# Fitting a minibinder to RsfS

The surface covered by this 92-residue minibinder is one face of a β-sheet, with its neighbouring loops and a short helical stretch, on the bacterial ribosomal silencing factor RsfS. All structures and all shifts in binding described here are computed, and none has been checked by experiment.

Target sequence: MRSIIGSLLEKKAHDVIVLDIRRISAMTDFVIIAGGSSDRQISSIANNLIDSIKKRPFGVEGLSGSRWVVIDYGDVIIHIIHDDLRPYYNLEGLWPDAKELIVEN

Starting binder: MSKEEQKFKDIMQILEYAKKSDAEAALKLLKQALLYLARAKKDLSKEQIKEILKEMKEIVEKHAPNIPPELEDELKRIRKRIKKFEEEVENN

Here is the predicted structure of the unmutated complex.
Amino acid sequence: MRSIIGSLLEKKAHDVIVLDIRRISAMTDFVIIAGGSSDRQISSIANNLIDSIKKRPFGVEGLSGSRWVVIDYGDVIIHIIHDDLRPYYNLEGLWPDAKELIVEN
Amino acid sequence: MSKEEQKFKDIMQILEYAKKSDAEAALKLLKQALLYLARAKKDLSKEQIKEILKEMKEIVEKHAPNIPPELEDELKRIRKRIKKFEEEVENN
Repeated sequence: MRSIIGSLLEKKAHDVIVLDIRRISAMTDFVIIAGGSSDRQISSIANNLIDSIKKRPFGVEGLSGSRWVVIDYGDVIIHIIHDDLRPYYNLEGLWPDAKELIVEN
Repeated sequence: MSKEEQKFKDIMQILEYAKKSDAEAALKLLKQALLYLARAKKDLSKEQIKEILKEMKEIVEKHAPNIPPELEDELKRIRKRIKKFEEEVENN
């Protein structure tokens, strides 16, 4: 998880948060949500993350020209989503009982 | 609650959120639920898997008539993945 957060911060992902869902999920330990201001920045953040993490994700969605990329490593799921879409989808609402950890630059 | 029941609830919670979502979000959440199902299926009963697949199909059919053209190929791929799980359940 530290290397994932480091990669996101290196590429200047916006408003990185970590949802600790270990107490409420049997499938996932952490959900990381990060923003980007353009499709290009989102793709750059996502590709840098995938390139820097030695383990293969179970799934990657939205890499090609998307405003919302999902990367599933099993224990950790990462959402990289356009700043404009983030409040609209409100992904944090999927886990309302999660412990939220805000990541500061 | 057992880990098996929590895995079922984890998947159903994603699907409940997908039901309330527009097409783009619904398809992304369906794909996440399919990845969860692939990892959890050995720990789930046939009845639980059938219920998950039923909910996934309902979400697909809700969006299919008015699916934006840019999402048509993604919807087709999701249907294929659902059908593959249905065949696995019937064969086991």

The binder's helix 1 runs from the target's Ile24–Met27 loop to target Tyr89 and Leu94, while helix 2 crosses the sheet. Each step changes binder residues in the incumbent, the best design so far.

## Across the sheet

Step 1. What does Leu35→Tyr/Ala40→Thr do to helix 2?

Result: A large predicted loss. Leu35 rests against target Asp72, whereas the longer tyrosine lies over target Gly59 and hydrogen-bonds to Glu61. Thr40 gives up alanine's contact with target Met27, and binder Tyr36 trades its bond to target Thr28 for bonds to the nearby backbone. The larger side chains may unsettle the helix, though either could be responsible.

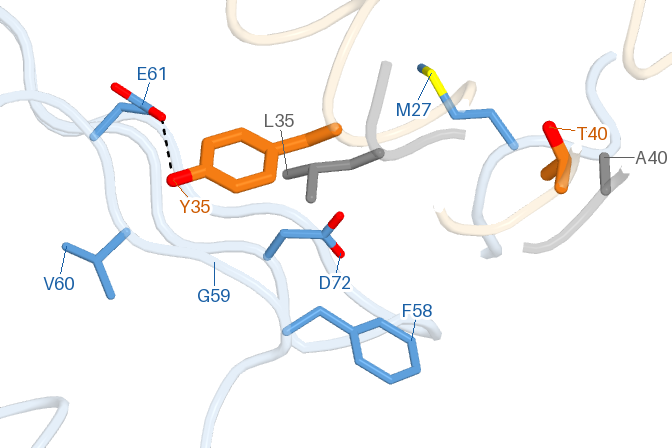
Leu35→Tyr/Ala40→Thr near target Met27, Gly59, Glu61 and Asp72, with old side chains in gray, new ones in orange and target residues in blue. Only one of the repeated predictions is pictured each time, with dashes for its possible hydrogen bonds; a bond that most other predictions lack is treated as absent in the text.

Step 2. How does the starting design take Lys3→Arg/Lys28→Ala?

Result: It ranks far worse. Position 3, in helix 1, only grazes target Ala26 with either side chain. Lys28, in helix 2, lies against target Trp68 and bonds to its backbone; alanine keeps only the packing. Binder Asp22 also loses its bond to target Tyr89. A lone methyl group may cover the tryptophan too thinly.

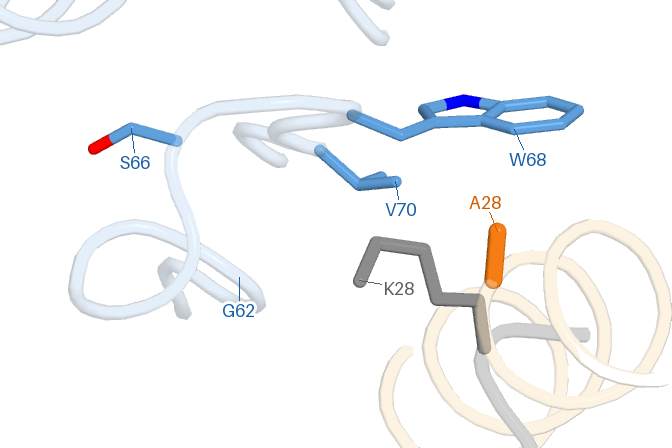
Lys28→Ala beside target Trp68 and Val70.

Step 3. What about Lys3→Met/Lys28→Thr at the same positions?

Result: The ranking holds level, and the starting design stays. Met3 settles against target Ala26. The binder's new threonine touches target Trp68 without bonding to its backbone, and binder Leu29 joins it there. That bond therefore looks dispensable, perhaps provided enough nonpolar surface meets the ring.

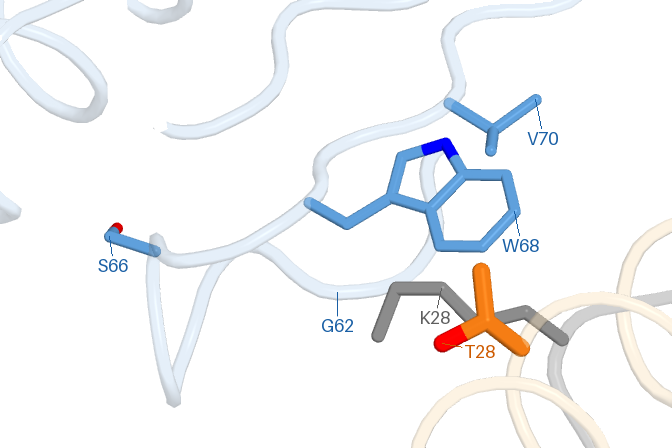
Lys28→Thr beside target Trp68 and Val70.

## The tyrosines and their neighbours

Step 4. In helix 1, what comes of Gln6→Ala/Tyr17→Ser?

Result: The pair is expected to hurt badly. Gln6 bonds to the backbone of target Ile24, while Tyr17 lies on target Gly93 and Leu94 and bonds to the backbone of Tyr89 and Asn90. The variant cannot be placed reliably, so its contacts are unknown. Shortening both residues plausibly loosens both ends of the helix.

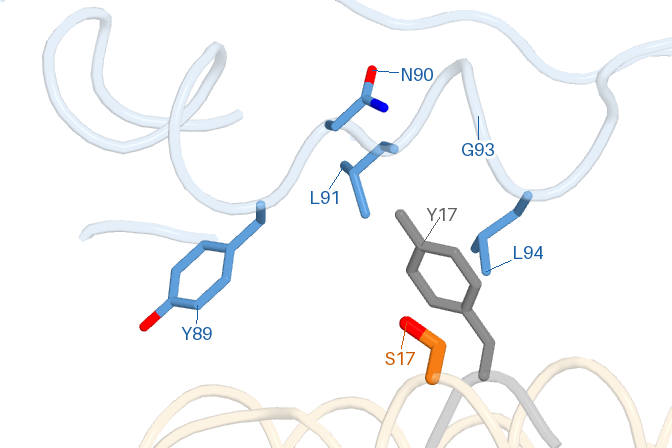
Tyr17→Ser with target Tyr89, Asn90, Gly93 and Leu94.

Step 5. Where does Tyr36→His/Arg39→Tyr leave helix 2?

Result: The predicted loss is large. In the incumbent, Tyr36 sits against target Met27 and Ile77 and bonds to Thr28, while Arg39 lies on target Phe58 and forms a salt bridge with Asp72. Again the variant's placement is uncertain. Histidine offers less nonpolar surface and tyrosine has no positive charge, and either might matter.

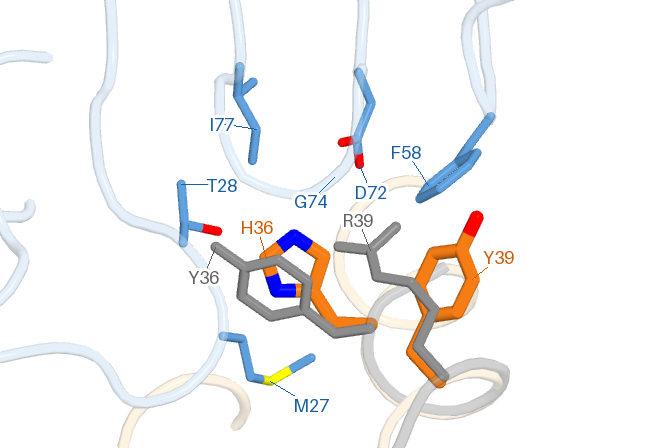
Tyr36→His/Arg39→Tyr among target Met27, Thr28, Phe58, Asp72 and Ile77.

Step 6. How does Lys28→Met/Tyr36→Trp fare?

Result: It ranks better and becomes the incumbent. Met28 gives up the backbone bond but spreads across target Glu61, Trp68 and Val70. Trp36 stays against target Met27 and Ile77 without tyrosine's bond to Thr28. Nearby, binder Leu29 reaches target Trp68, and binder Arg39 bonds to the backbone of target Met27. Broader nonpolar coverage probably outweighs the lost bonds, although the two changes cannot be credited separately.

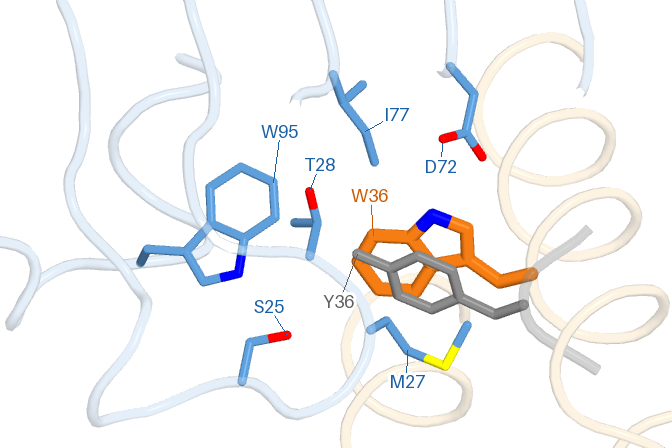
Tyr36→Trp with target Met27, Thr28 and Ile77.

Step 7. What follows from Lys7→Met/Tyr17→Phe in helix 1?

Result: No shift is predicted, and neither change is kept. Met7 retains lysine's contact with target Met27 but leaves Ala26. Phenylalanine, lacking the hydroxyl, drops the backbone bonds to target Tyr89 and Asn90 while staying on Leu94. The ring may matter more than those bonds.

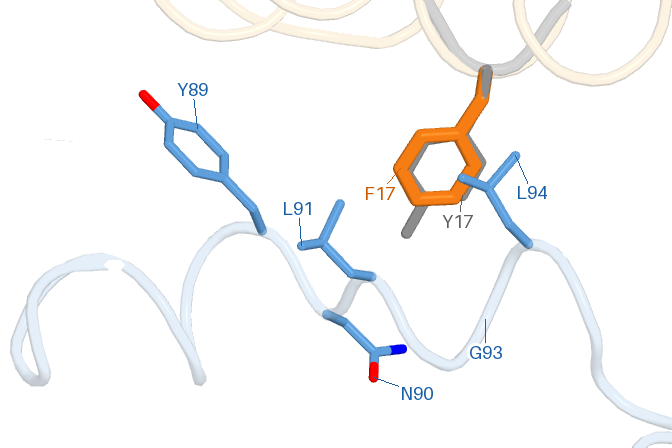
Tyr17→Phe with target Tyr89, Asn90 and Leu94.

## The middle of helix 2 and the flanking loops

Step 8. What is the effect of Lys31→Ala/Gln32→Val?

Result: A predicted gain, and both changes join Met28 and Trp36 in the incumbent. Ala31 touches target Glu61, as lysine does; the starting design's salt bridge there has already gone. Gln32 only skims target His79, whereas valine rests on target Val70. Binder Trp36 also meets target Thr28. Compact nonpolar residues seem to suit this part of the sheet, even though binder Glu74 now sits near the like-charged target Glu61.

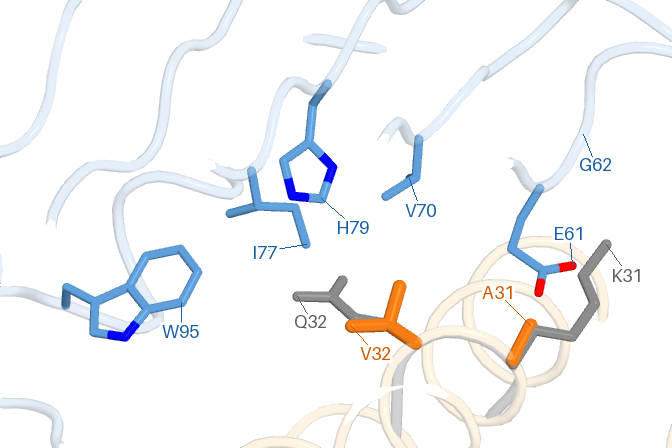
Lys31→Ala/Gln32→Val near target Glu61, Val70 and His79.

Step 9. How does Lys7→Met/Tyr17→Phe behave on this new incumbent?

Result: It again ranks about even and is set aside. As before, Met7 keeps only target Met27, and Phe17 only target Leu94. The revised helix 2 does not appear to alter what helix 1 tolerates.

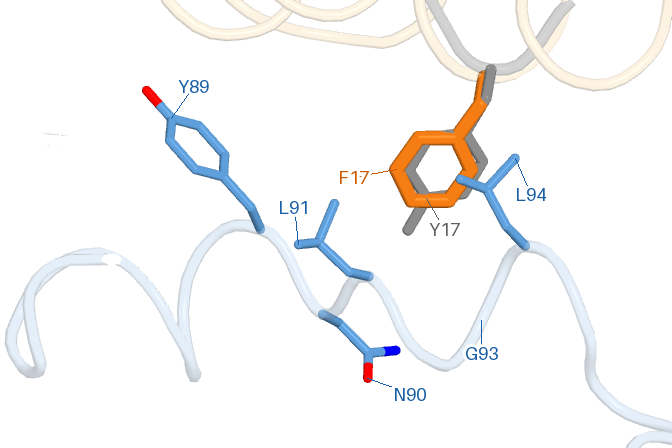
Tyr17→Phe beside target Tyr89, Asn90 and Leu94.

Step 10. And Ser2→Thr/Tyr17→Phe?

Result: The pair is expected neither to help nor to hurt, so the incumbent stands. Position 2, just ahead of helix 1, has no lasting contact with the target in either form. Phe17 keeps its ring on target Leu94 without the backbone bonds.

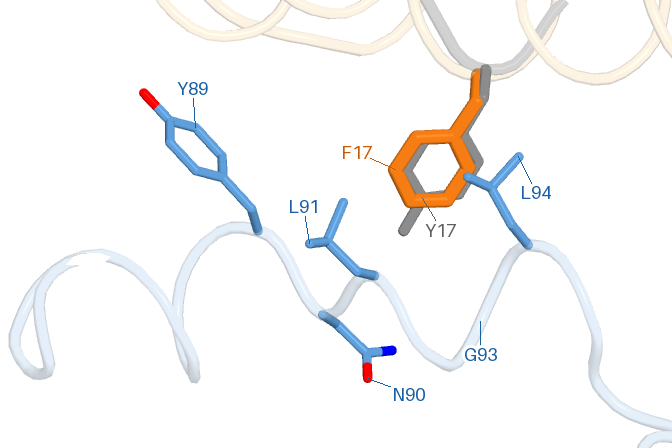
Tyr17→Phe with target Asn90, Gly93 and Leu94.

Step 11. What happens with Ala31→Leu/Leu35→Phe in helix 2?

Result: The design ranks worse. Leu31 touches target Glu61 just as alanine does. Phe35 keeps leucine's contacts with target Gly59 and Glu61 and extends to Asp72, while binder Arg39 stops leaning on target Met27. Extra nonpolar bulk may be awkward beside acidic groups that prefer water. Both aromatics tried at position 35 come with predicted losses, but neither is tested alone.

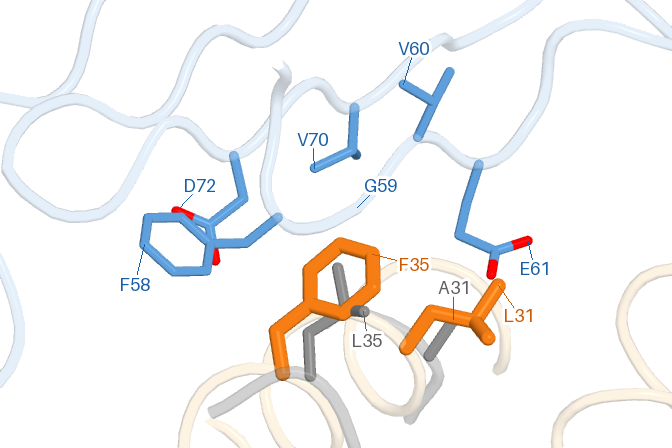
Ala31→Leu/Leu35→Phe over target Gly59, Glu61 and Asp72.

Step 12. How does Lys3→Arg/Tyr17→Phe compare?

Result: The prediction is essentially unchanged, and nothing is adopted. Arg3, like lysine, hardly reaches target Ala26, and Phe17 remains on target Leu94. Since Arg3 is tolerated here, Ala28 is the likelier cause of the loss in step 2, though the surrounding design differs.

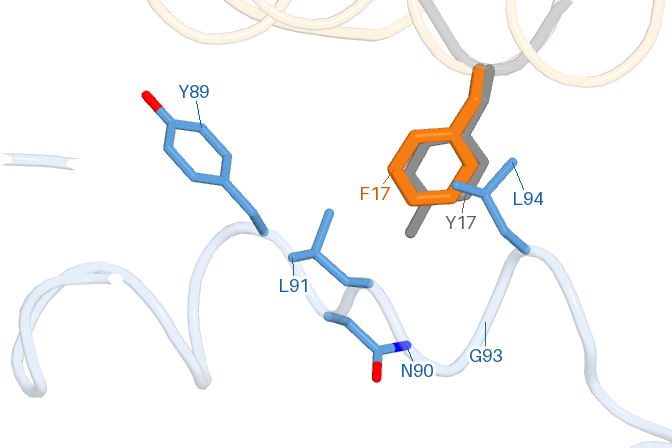
Tyr17→Phe near target Tyr89, Gly93 and Leu94.

Step 13. What does Lys7→Arg/Ala25→Pro bring?

Result: A predicted loss. Arg7 keeps lysine's contacts with target Ala26 and Met27 and adds a backbone bond to Ala26. Early in helix 2, Ala25 touches target Trp68 and Tyr89, but proline keeps only the latter, and binder Asp22 lets go of that tyrosine. Proline's rigid ring may distort this corner, making it the more plausible cause.

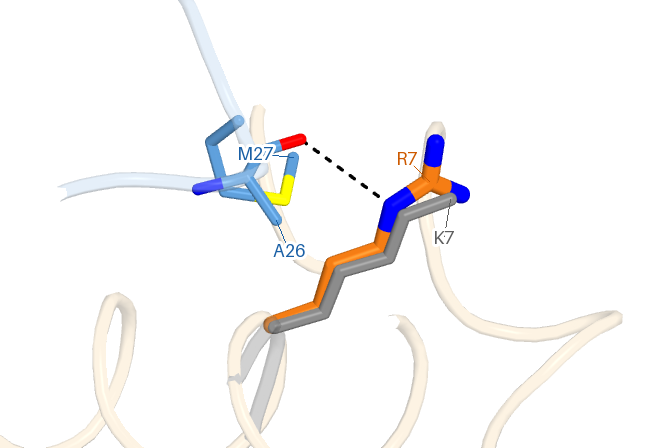
Lys7→Arg beside target Ala26 and Met27.

## Helix 1 and the margins

Step 14. What about the adjacent pair Glu16→Asn/Tyr17→Phe?

Result: It ranks alongside the incumbent, which stays. Neither glutamate nor asparagine at position 16 engages the target steadily, so removing the charge probably matters little. Phe17 again touches only target Leu94.

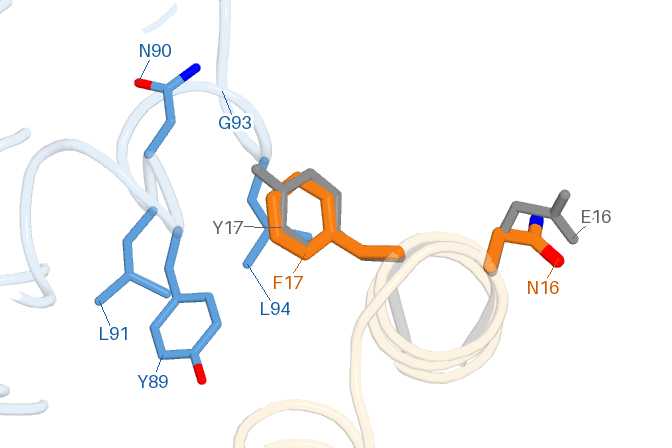
Glu16→Asn/Tyr17→Phe near target Tyr89, Asn90 and Leu94.

Step 15. How does the binder respond to Lys7→Met/Arg79→Glu?

Result: Predicted binding stays about the same, and the pair is dropped. Met7 holds target Met27 but not Ala26. The charge reversal at position 79, in helix 4, involves no persistent target contact before or after, which may explain the indifference.

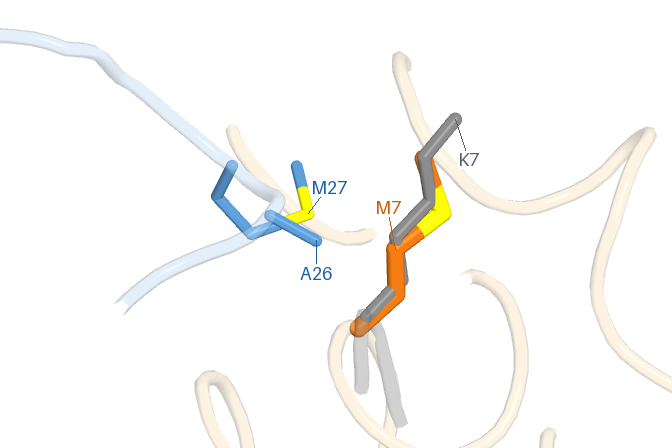
Lys7→Met beside target Ala26 and Met27.

Step 16. What is the outcome of Tyr17→Phe/Val89→Leu?

Result: Neither gain nor loss is predicted, so the incumbent remains. Binder position 89, in helix 4, stays off the interface with either side chain. Phe17 once more keeps target Leu94 and forgoes the hydroxyl's bonds.

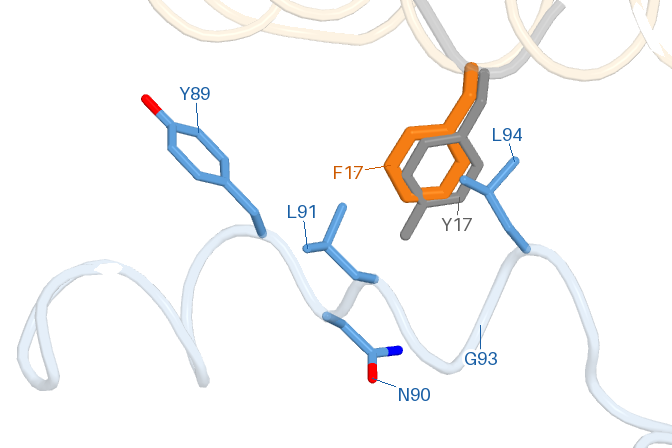
Tyr17→Phe with target Tyr89, Leu91 and Leu94.

Step 17. Where does Gln13→Asn/Tyr17→Phe land?

Result: About level with the incumbent, which it does not replace. Gln13 bonds to the backbone of target Leu94, and the shorter asparagine only brushes that residue. Phe17 loses its backbone bonds too, so this polar network appears optional while the ring stays on target Leu94.

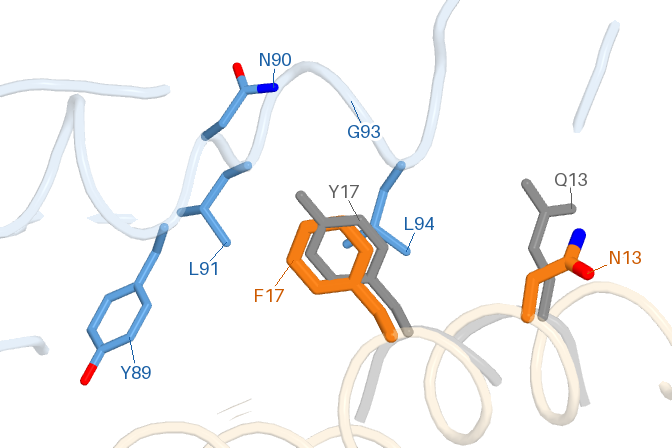
Gln13→Asn/Tyr17→Phe near target Tyr89, Asn90 and Leu94.

Step 18. What does Ile14→Phe/Glu24→Lys do?

Result: It ranks far worse and is discarded. Phe14, in helix 1, meets target Leu94 more fully than isoleucine does. Glu24, in helix 2, forms a salt bridge with target Arg67; lysine abandons it and merely grazes target Tyr89. Binder Tyr17 and Trp36 also lose their respective contacts with target Asn90 and Thr28. The charge reversal is a natural explanation, but crowding by phenylalanine could contribute.

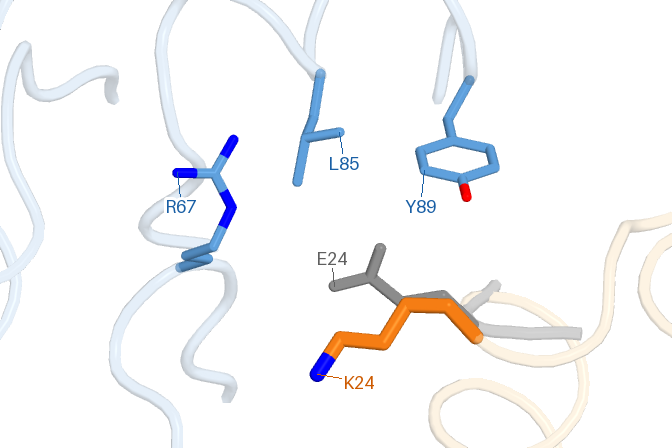
Glu24→Lys with target Arg67, Leu85 and Tyr89.

Step 19. What follows from Asp10→Ser/Asp22→Leu?

Result: These changes are expected to hurt greatly, and the incumbent is retained. Asp10, in helix 1, bonds to target Ser25 and the backbone of Ala26 and Met27; serine misses the Met27 bond. In the loop after helix 1, Leu22 loses aspartate's bond and packing with target Tyr89. Binder Gln6 and Lys7 also slip from target Ala26, and Gln6 from Ile24. A carboxylate probably grips the loop's backbone better than a hydroxyl, though the two changes are not separated.

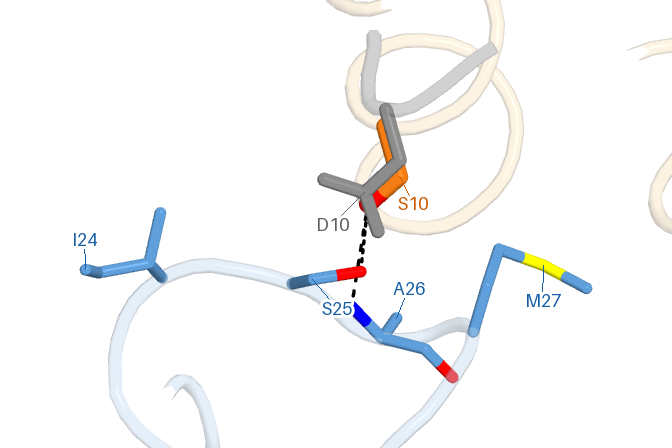
Asp10→Ser against target Ile24, Ser25, Ala26 and Met27.

## The assembled interface

The best design is that of step 8, carrying Lys28→Met/Lys31→Ala/Gln32→Val/Tyr36→Trp. It ranks far better than the start, and its interface is predicted with confidence.

Final binder: MSKEEQKFKDIMQILEYAKKSDAEAALMLLAVALLWLARAKKDLSKEQIKEILKEMKEIVEKHAPNIPPELEDELKRIRKRIKKFEEEVENN

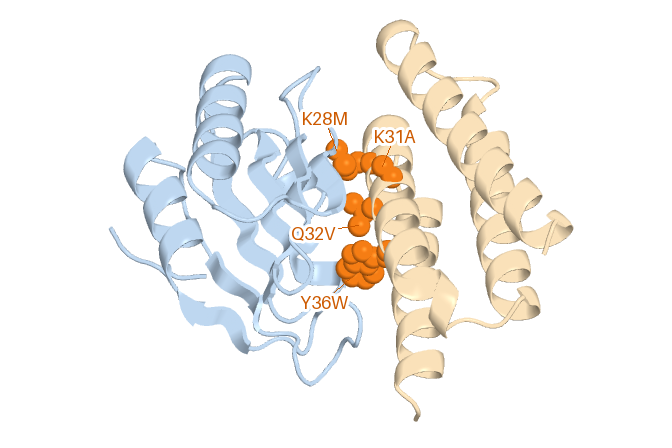
The final complex, with the target in pale blue, the binder in pale orange and side chains that differ from the start as orange spheres.

## What this target wants

The predictions favor a nonpolar face on helix 2: methionine at binder position 28 over target Trp68 and Val70, valine at 32 on target Val70, and tryptophan at 36 against target Met27 and Thr28. Around these, they favor modest side chains, with alanine at 25, 31 and 40 and leucine at 35.

At the edges, they favor keeping binder Gln6 and Asp10 on the target's Ile24–Met27 loop, binder Asp22 on target Tyr89, and the salt bridges from binder Glu24 to target Arg67 and binder Arg39 to target Asp72. Binder position 17 seems to need a ring on target Leu94, with the hydroxyl optional. Positions 2, 3, 7, 13, 16, 79 and 89 of the binder appear tolerant.

Every change was tested in a pair, so individual preferences are inferences. With that caution, the predictions argue against added bulk at binder positions 14, 31, 35 and 40, alanine at 28, histidine at 36, serine at 17, proline at 25, and shortening or removing the polar anchors at 6, 10, 22, 24 and 39.